# Fitting an antibody to the small subunit of exodeoxyribonuclease VII

A helical surface rich in glutamates, amides and hydroxyl groups poses a chemical problem: these groups are already well solvated, so a binder must repay the cost of displacing their water. Here the surface belongs to the exodeoxyribonuclease VII small subunit from Bacteroidales, and the binder is an antibody Fv.

Target sequence: MEEDINKLTYSEAVGELEHIVQQMQSNDCSIDNLSKLTARSLQLLKVCKAKLTTTDEELKKILKELDDNK

Starting antibody: VH: QVQLVESGAEVKKPGSSVKVSCKASGGRFRYFAISWVRQAPGRGLEWMGRFLVEDGEANYAQNFPGRVTITADKSTSTVYMELRSLTSDDTAVYYCARVFSRGAMYVWGQGTMVTVSS VL: AIRMTQSPSTLSASVGDRVTITCRASQTVEEKLAWYQQKPGKAPKLLIYDADLQLSGVPSRFSGSGSGTEFTLTISSLQPDDFATYYCQQADSSLQVTFGQGTRLEIK

Co-folded model of the target and the binder:
């Protein structure tokens, strides 16, 4: 479960989050399903944050290499 | 909520191509992942490929080497599937479906019948 | 590609029966397994995803279980509306997706 989340694109994670919110708002959402969906949404948010942070670090690395080669 | 409406039935000759459209309404189309699945009469379900709208990335089933292209038009919220070099074995109902990140297909179009005959 | 094999191919049961459909994968799919119901002339309908997560709006009598290579769909008390064909699917969004061959559920 957790390792598969790390393979998601930002777009995939946001799309699934949208669906989870709609399911959690359903009148027939059980307590057990609510718990699982909450845990999944938190993992998706962490992955979204990590992908943005990773992209920023990669960009900084690329810019530094360009500066060193001038 | 999210709905997917496919284009109408088509009759095609062997050797030609077909392009089926899948228009989405509801939700944020830019974040959609859309799969195409077909079903020959009396047969099971066969996955053809998947497209990530925002990323512009596609993955295709190995059973259709070089024959399938999936594209999207964000301005019309429409995904297209083109199947080339048609044979009578390609006679089937073609479905589009919105896919969750783990591959489950939550919302389905109504299906498009494509008949290939001479 | 991962082969998905369903058993039985056809199942006859009476209203009120408890029925179980099994899906076996040729390799582990972890928990990435979905179940669909399809009625004649209609698109498939998602019932269960991630092996055991029931989609909202699906009757509580439908449940899923399993992990790795063996999965089950259970209908605890069969209703007339449950007459349909059921498919399992390994749900790998990044690789090759495959479906089981289907199980036709007939009501006696």
């Amino acid at each position: 479960m957790e390792e598969d989340i790390n393979k998601l694109t930002y777009s995939e994670a946001v799309g699934e989050l949208e669906h989870i919110v709609q399911q959690m708002q359903s009148n027939d959402c059980s307590i057990d399903n609510l718990s699982k969906l909450t845990a999944r949404s938190l993992q998706l948010l962490k992955v979204c944050k990590a992908k943005l942070t990773t992209t920023d670090e990669e960009l900084k690395k690329i810019l530094k290499e360009l500066d060193d080669n001038k | 909520q999210v709905q997917l409406v496919e284009s109408g039935a088509e009759v095609k000759k062997p050797g030609s191509s077909v392009k089926v459209s899948c228009k989405a309404s509801g939700g944020r189309f830019r974040y959609f992942a859309i799969s195409w699945v077909r079903q020959a009469p009396g047969r099971g379900l066969e996955w053809m490929g998947r497209f990530l709208v925002e990323d512009g990335e596609a993955n295709y089933a190995q059973n259709f080497p070089g024959r399938v292209t999936i594209t999207a038009d964000k301005s019309t919220s429409t995904v297209y599937m083109e199947l080339r070099s048609l044979t009578s074995d390609d006679t089937a109902v073609y479905y589009c479906a919105r896919v969750f990140s783990r591959g489950a297909m939550y919302v389905w179009g109504q299906g498009t019948m494509v008949t290939v005959s001479s | 590609a991962i082969r998905m094999t369903q058993s039985p191919s056809t199942l006859s049961a009476s209203v009120g029966d408890r029925v179980t459909i099994t899906c076996r994968a040729s390799q582990t799919v972890e928990e990435k397994l979905a179940w669909y119901q399809q009625k004649p002339g209609k698109a498939p309908k998602l019932l269960i995803y991630d092996a055991d997560l029931q989609l909202s709006g699906v009757p509580s009598r439908f449940s899923g279980s399993g992990s790795g290579t063996e999965f089950t769909l259970t209908i605890s008390s069969l209703q007339p509306d449950d007459f349909a064909t059921y498919y399992c699917q390994q749900a790998d969004s990044s690789l090759q997706v495959t479906f089981g061959q289907g199980t036709r559920l007939e009501i006696k």

Every structure and every change in affinity below is a computed prediction, with nothing measured. Each variant is built from and compared with the reference, the best design so far. Residues are numbered sequentially along each chain.

## 1. Heavy-chain D55Y

Heavy-chain D55Y, in CDR-H2, is expected to reduce affinity. A small acid becomes a bulky aromatic, but neither this variant nor the starting antibody is placed reliably on the target, so contacts cannot explain the decline.

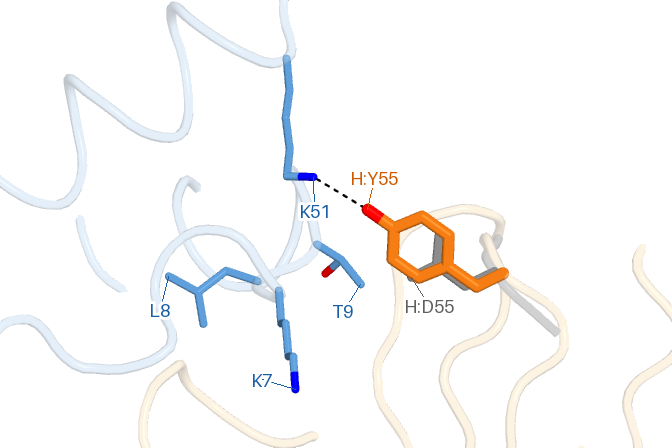
Heavy-chain D55Y near target K7, L8, T9 and K51 (blue), with the old binder overlaid on the new pose, the old side chain gray and the new one orange. In every panel, a dashed line is a polar contact in that particular model; the description keeps to bonds found in a majority of the models.

## 2. Heavy-chain R28D and R50F

With heavy-chain R28D in CDR-H1 and R50F in CDR-H2, predicted affinity decreases. The binding geometry remains uncertain, although trading two arginines for an acid and an aromatic may suit an acidic target poorly.

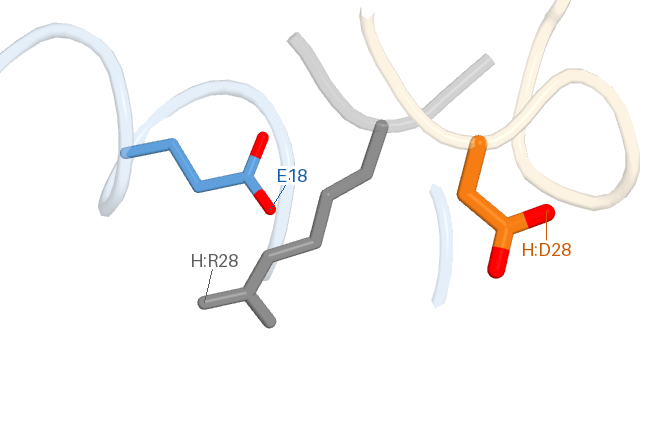
Heavy-chain R28D with target E18.

## 3. Heavy-chain Y31D and R98N

Combining heavy-chain Y31D in CDR-H1 with R98N in CDR-H3 is expected to reduce affinity. Both make the antibody more negative, a possible cause, but there are no dependable contacts to compare.

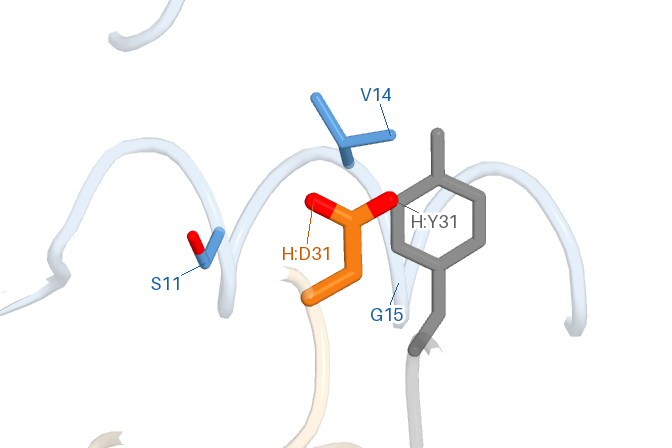
Heavy-chain Y31D with target S11, V14 and G15.

## 4. Heavy-chain F100L and light-chain L95G

The variant with heavy-chain F100L in CDR-H3 and light-chain L95G in CDR-L3 is predicted to bind more tightly, and replaces the starting antibody as the reference. A well-defined complex emerges, with heavy-chain L100 resting against target E16 and H19. Light-chain G95 has no consistent target contact. Leucine may fit where a rigid ring cannot, or glycine may relax its loop; their contributions cannot be separated.

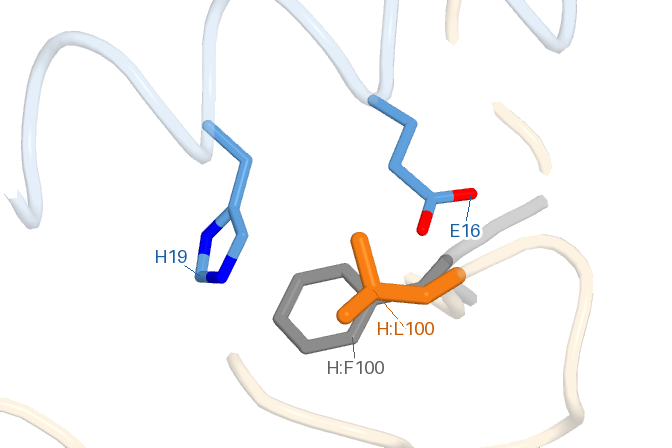
Heavy-chain F100L with target E16 and H19.

## 5. Light-chain D52N

Light-chain D52N, in CDR-L2, leaves predicted affinity essentially unchanged and is not kept. The salt bridge to target K36 becomes a hydrogen bond, while light-chain E30 comes near the similarly charged target E3. A neutral polar partner seems adequate for this lysine.

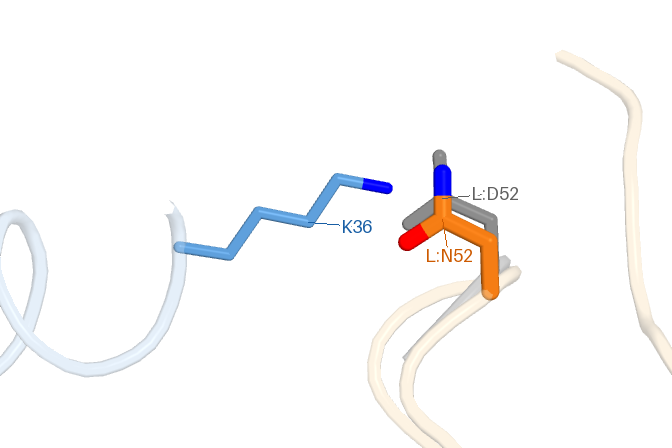
Light-chain D52N with target K36.

## 6. Heavy-chain D55N and S101R

Predicted affinity decreases sharply with heavy-chain D55N and S101R. In the reference, heavy-chain D55 hydrogen-bonds to target T9, while heavy-chain S101 in CDR-H3 touches target L8 and hydrogen-bonds to target E16 and R40. The variant has no reliable placement. A long cation near target R40 could cause crowding and repulsion, though the lost aspartate may also matter.

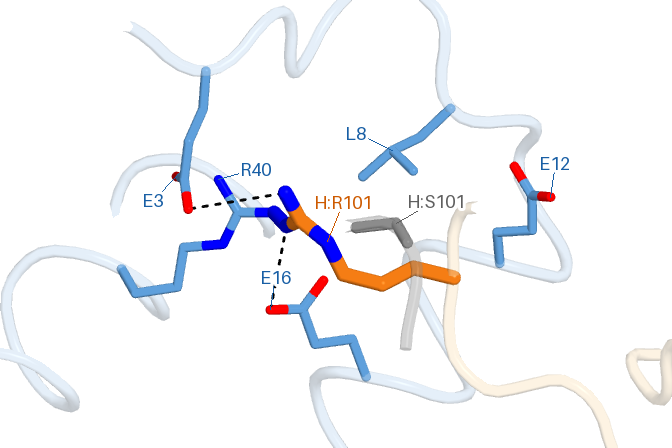
Heavy-chain S101R with target L8, E12, E16 and R40.

## 7. Heavy-chain R28T and light-chain L53S

Heavy-chain R28T with light-chain L53S, in CDR-L2, is predicted to bind more weakly. Threonine replaces a salt bridge to target E18 with hydrogen bonds. The leucine lies against target N33, K36 and L37, whereas serine only grazes K36. Light-chain Y49 also loses its hydrogen bond to target H19. New hydrogen bonds to target S11 and the G15 backbone apparently fail to compensate.

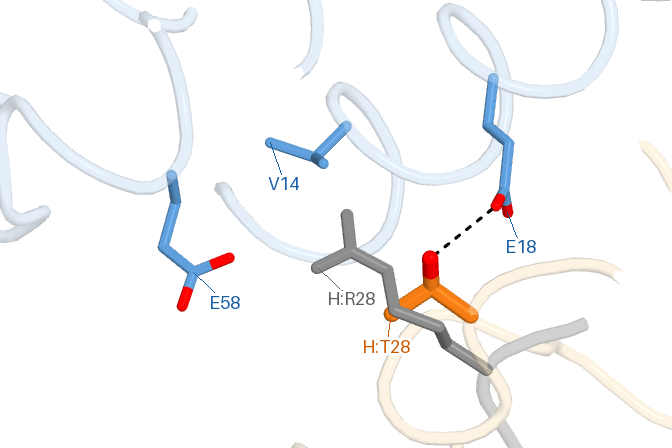
Heavy-chain R28T with target V14, E18 and E58.

## 8. Heavy-chain L52M and light-chain Y49D

Heavy-chain L52M in CDR-H2 and light-chain Y49D in the framework are together expected to reduce affinity greatly. The leucine's packing against target E12 and the tyrosine's hydrogen bond to target H19 give way to an uncertain complex. Aspartate may be too short to reach the histidine, but either substitution could be responsible.

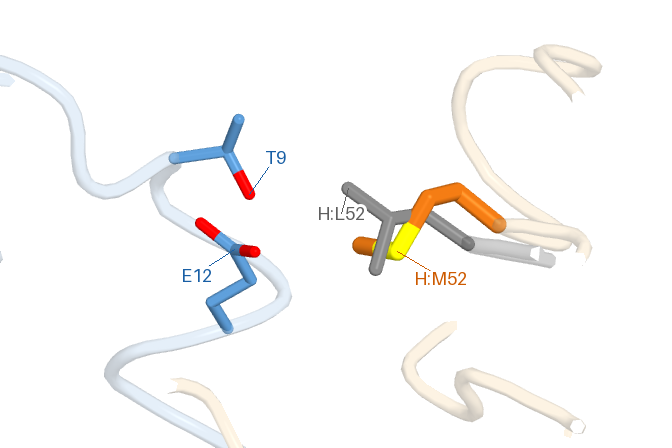
Heavy-chain L52M with target T9 and E12.

## 9. Heavy-chain L52K and light-chain E30V

With heavy-chain L52K and light-chain E30V, in CDR-L1, predicted affinity decreases steeply. The electrostatics look attractive: lysine could pair with target E12, and valine removes an acid near target D4. Yet the antibody no longer docks convincingly, so charge matching alone does not explain this result.

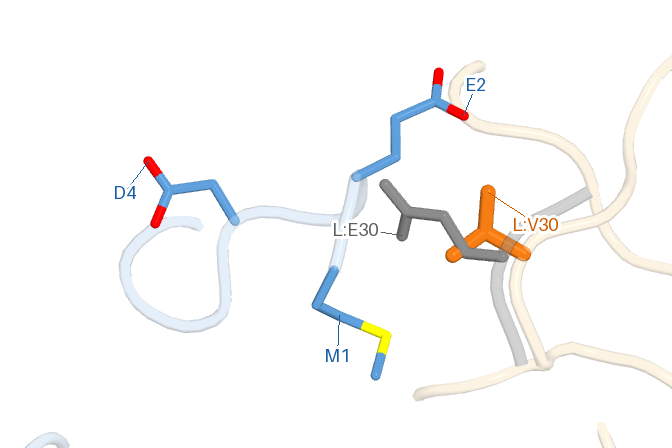
Light-chain E30V with target M1, E2 and D4.

## 10. Heavy-chain L100Y

The heavy-chain L100Y variant is predicted to bind far more weakly. Leucine fits against target E16 and H19, whereas tyrosine leaves the complex poorly defined. This single substitution, alongside the starting design's uncertain placement with phenylalanine, suggests that an aromatic ring fits badly here.

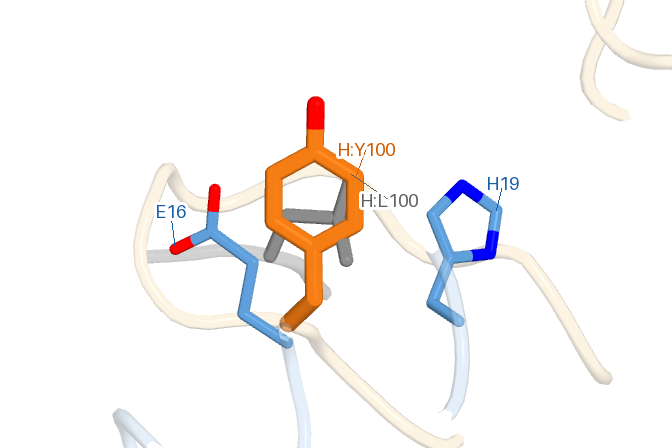
Heavy-chain L100Y with target E16 and H19.

## 11. Heavy-chain R28G and Y106R

Pairing heavy-chain R28G with Y106R, in CDR-H3, is expected to reduce affinity substantially. The original arginine forms a salt bridge with target E18, and the tyrosine leans on target H19. No trustworthy arrangement remains, plausibly because two supports along one helix disappear together.

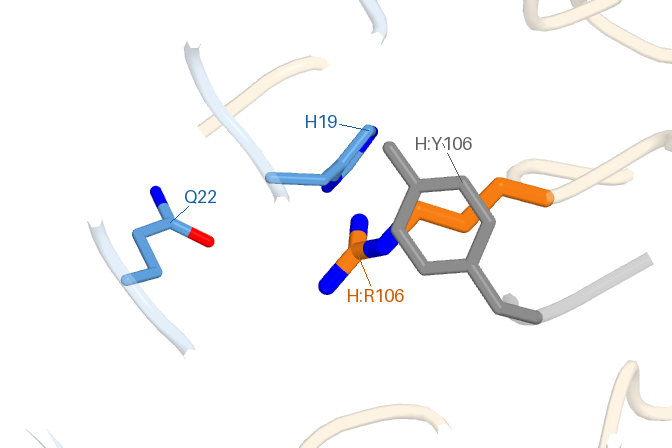
Heavy-chain Y106R with target H19 and Q22.

## 12. Heavy-chain S101P

Heavy-chain S101P is expected to enhance affinity greatly and enters the reference. Proline gives up serine's hydrogen bonds to target E16 and R40 and nestles against target L8, E12 and E16. Elsewhere, heavy-chain D55 gains a hydrogen bond to target S11, and light-chain Y49 gains packing against target H19.

Proline restricts the backbone, so it may hold CDR-H3 in a binding-ready shape. Glutamates also have methylene groups, which offer a nonpolar ring somewhere to rest even on an acidic surface.

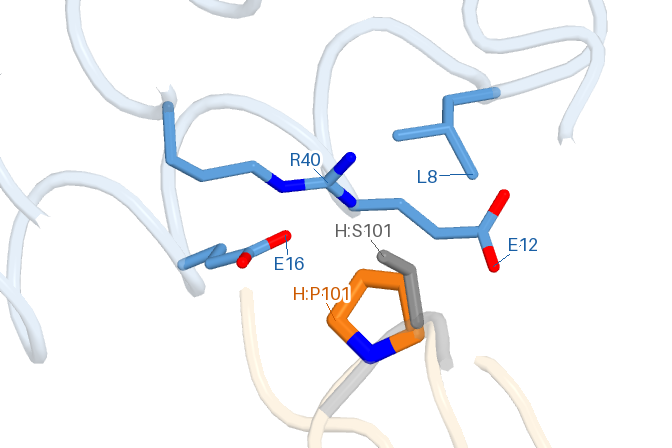
Heavy-chain S101P with target L8, E12, E16 and R40.

## 13. Heavy-chain Y31R and light-chain Y49F

Predicted affinity decreases markedly with heavy-chain Y31R and light-chain Y49F. In the reference, the heavy-chain tyrosine covers target S11 and V14, while the light-chain tyrosine touches and hydrogen-bonds to target H19. The variant cannot be positioned reliably. Arginine may suit the valine patch poorly, and phenylalanine lacks the bonding hydroxyl, but neither effect is isolated.

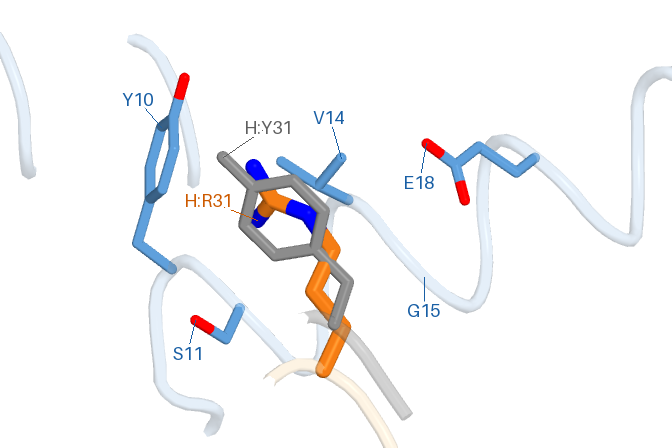
Heavy-chain Y31R with target Y10, S11, V14, G15 and E18.

## 14. Light-chain K32R and L55E

With light-chain K32R in CDR-L1 and L55E in CDR-L2, predicted affinity increases, and both are carried forward. The leucine only brushes target H19 and Q23; glutamate hydrogen-bonds to both, as light-chain Y49 gives up its own bond to that histidine. The arginine just reaches target M1, whereas lysine has no lasting contact. The glutamate's polar pairing is a plausible explanation, although it is not tested alone.

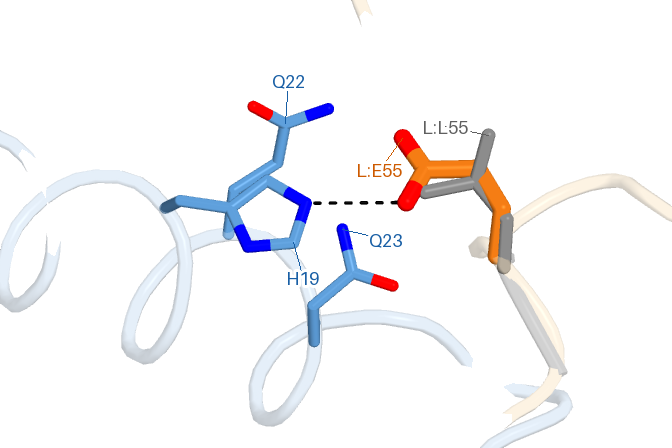
Light-chain L55E with target H19, Q22 and Q23.

## 15. Heavy-chain L100K and Y106H

The variant carrying heavy-chain L100K and Y106H is predicted to bind much more weakly. Both original side chains press against target H19, and the leucine also meets target E16. With more polar replacements the binding mode becomes uncertain, suggesting that this packing matters more than a possible lysine-glutamate pair.

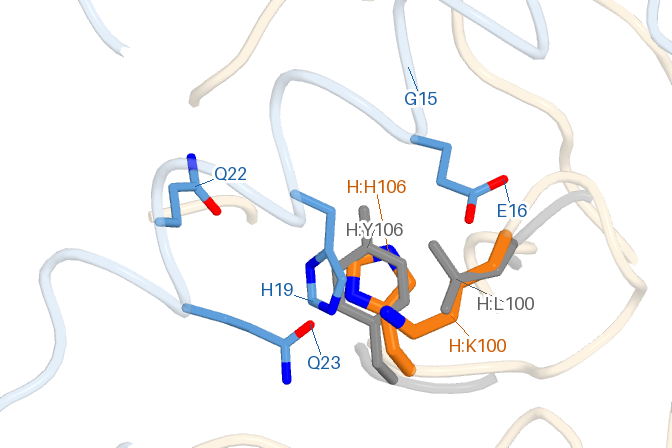
Heavy-chain L100K and Y106H with target G15, E16, H19, Q22 and Q23.

## 16. Heavy-chain Y31V

Heavy-chain Y31V has little effect on predicted affinity, so the reference keeps tyrosine. Valine retains contact with target S11 and V14 while exchanging target Y10 for G15. A smaller nonpolar group appears sufficient here.

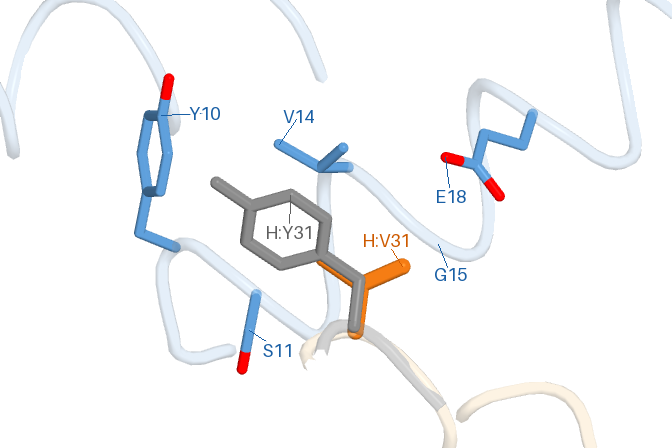
Heavy-chain Y31V with target Y10, S11, V14 and G15.

## 17. Heavy-chain D55L

Heavy-chain D55L is expected to reduce affinity. Leucine still touches target T9 but cannot make aspartate's hydrogen bonds to target T9 and S11. These hydroxyl-bearing residues seem to need a compact polar partner.

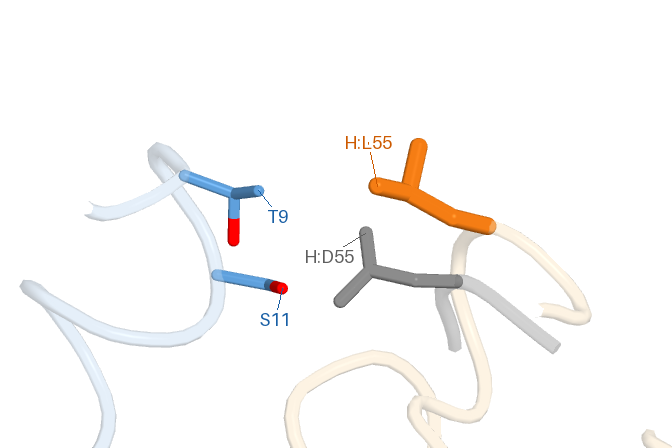
Heavy-chain D55L with target T9 and S11.

## 18. Heavy-chain L52Y

Predicted affinity decreases with heavy-chain L52Y. Tyrosine keeps the packing against target E12 and adds a hydrogen bond to it, but heavy-chain D55 loses its hold on target T9 and S11. Meanwhile, target D4 gains both a salt bridge to light-chain R32 and an unfavorable neighbor in light-chain E30. The larger ring probably shifts CDR-H2, costing more than it gains.

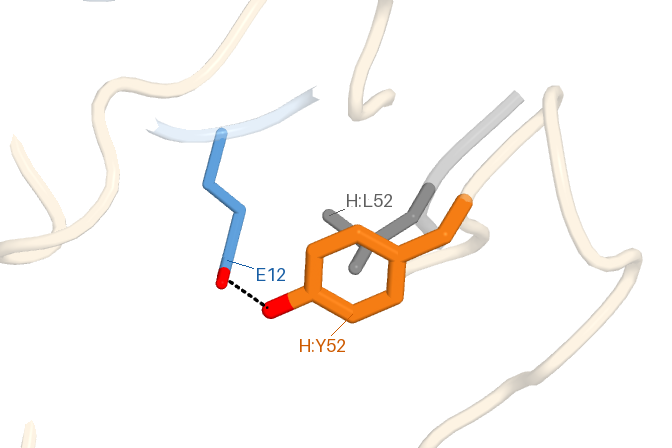
Heavy-chain L52Y with target E12.

## What this target wants from a binder

The best design is variant 14, with heavy-chain F100L and S101P and light-chain K32R, L55E and L95G. Its interface is confidently modelled, and it is predicted to bind far more tightly than the starting antibody.

Final antibody: VH: QVQLVESGAEVKKPGSSVKVSCKASGGRFRYFAISWVRQAPGRGLEWMGRFLVEDGEANYAQNFPGRVTITADKSTSTVYMELRSLTSDDTAVYYCARVLPRGAMYVWGQGTMVTVSS VL: AIRMTQSPSTLSASVGDRVTITCRASQTVEERLAWYQQKPGKAPKLLIYDADLQESGVPSRFSGSGSGTEFTLTISSLQPDDFATYYCQQADSSGQVTFGQGTRLEIK

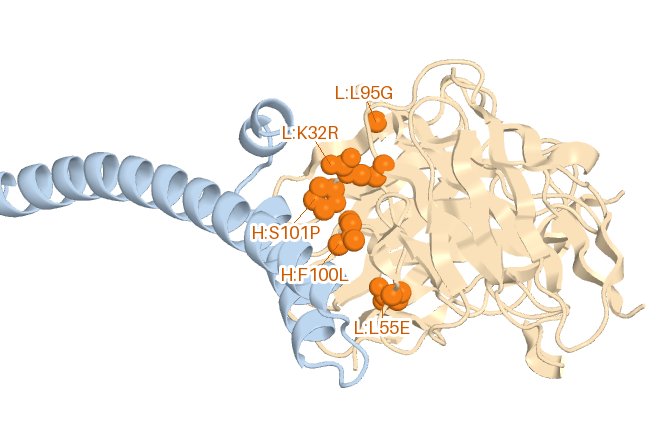
The final complex, with the target pale blue, the antibody pale orange and side chains that differ from the start as orange spheres.

The predictions favor compact nonpolar residues in CDR-H3: leucine at heavy-chain 100 against target E16 and H19, and proline at heavy-chain 101 against target L8, E12 and E16. Heavy-chain Y106 and light-chain Y49 add aromatic packing around the histidine. Leucine is preferred at heavy-chain 52, while heavy-chain 31 accepts tyrosine or valine.

Around this center, the favored design supplies polar partners. Heavy-chain R28 and R98 pair with target E18, heavy-chain R50 with target E12, and heavy-chain D55 with target T9 and S11. Light-chain E55 hydrogen-bonds to target H19 and Q23. Aspartate or asparagine at light-chain 52 engages target K36, with light-chain L53 packing alongside.

The predictions most directly disfavor tyrosine at heavy-chain 52 or 100, and leucine or tyrosine at heavy-chain 55. Paired substitutions also caution against removing the interface arginines or placing positive charges at packing positions simply because the target is acidic.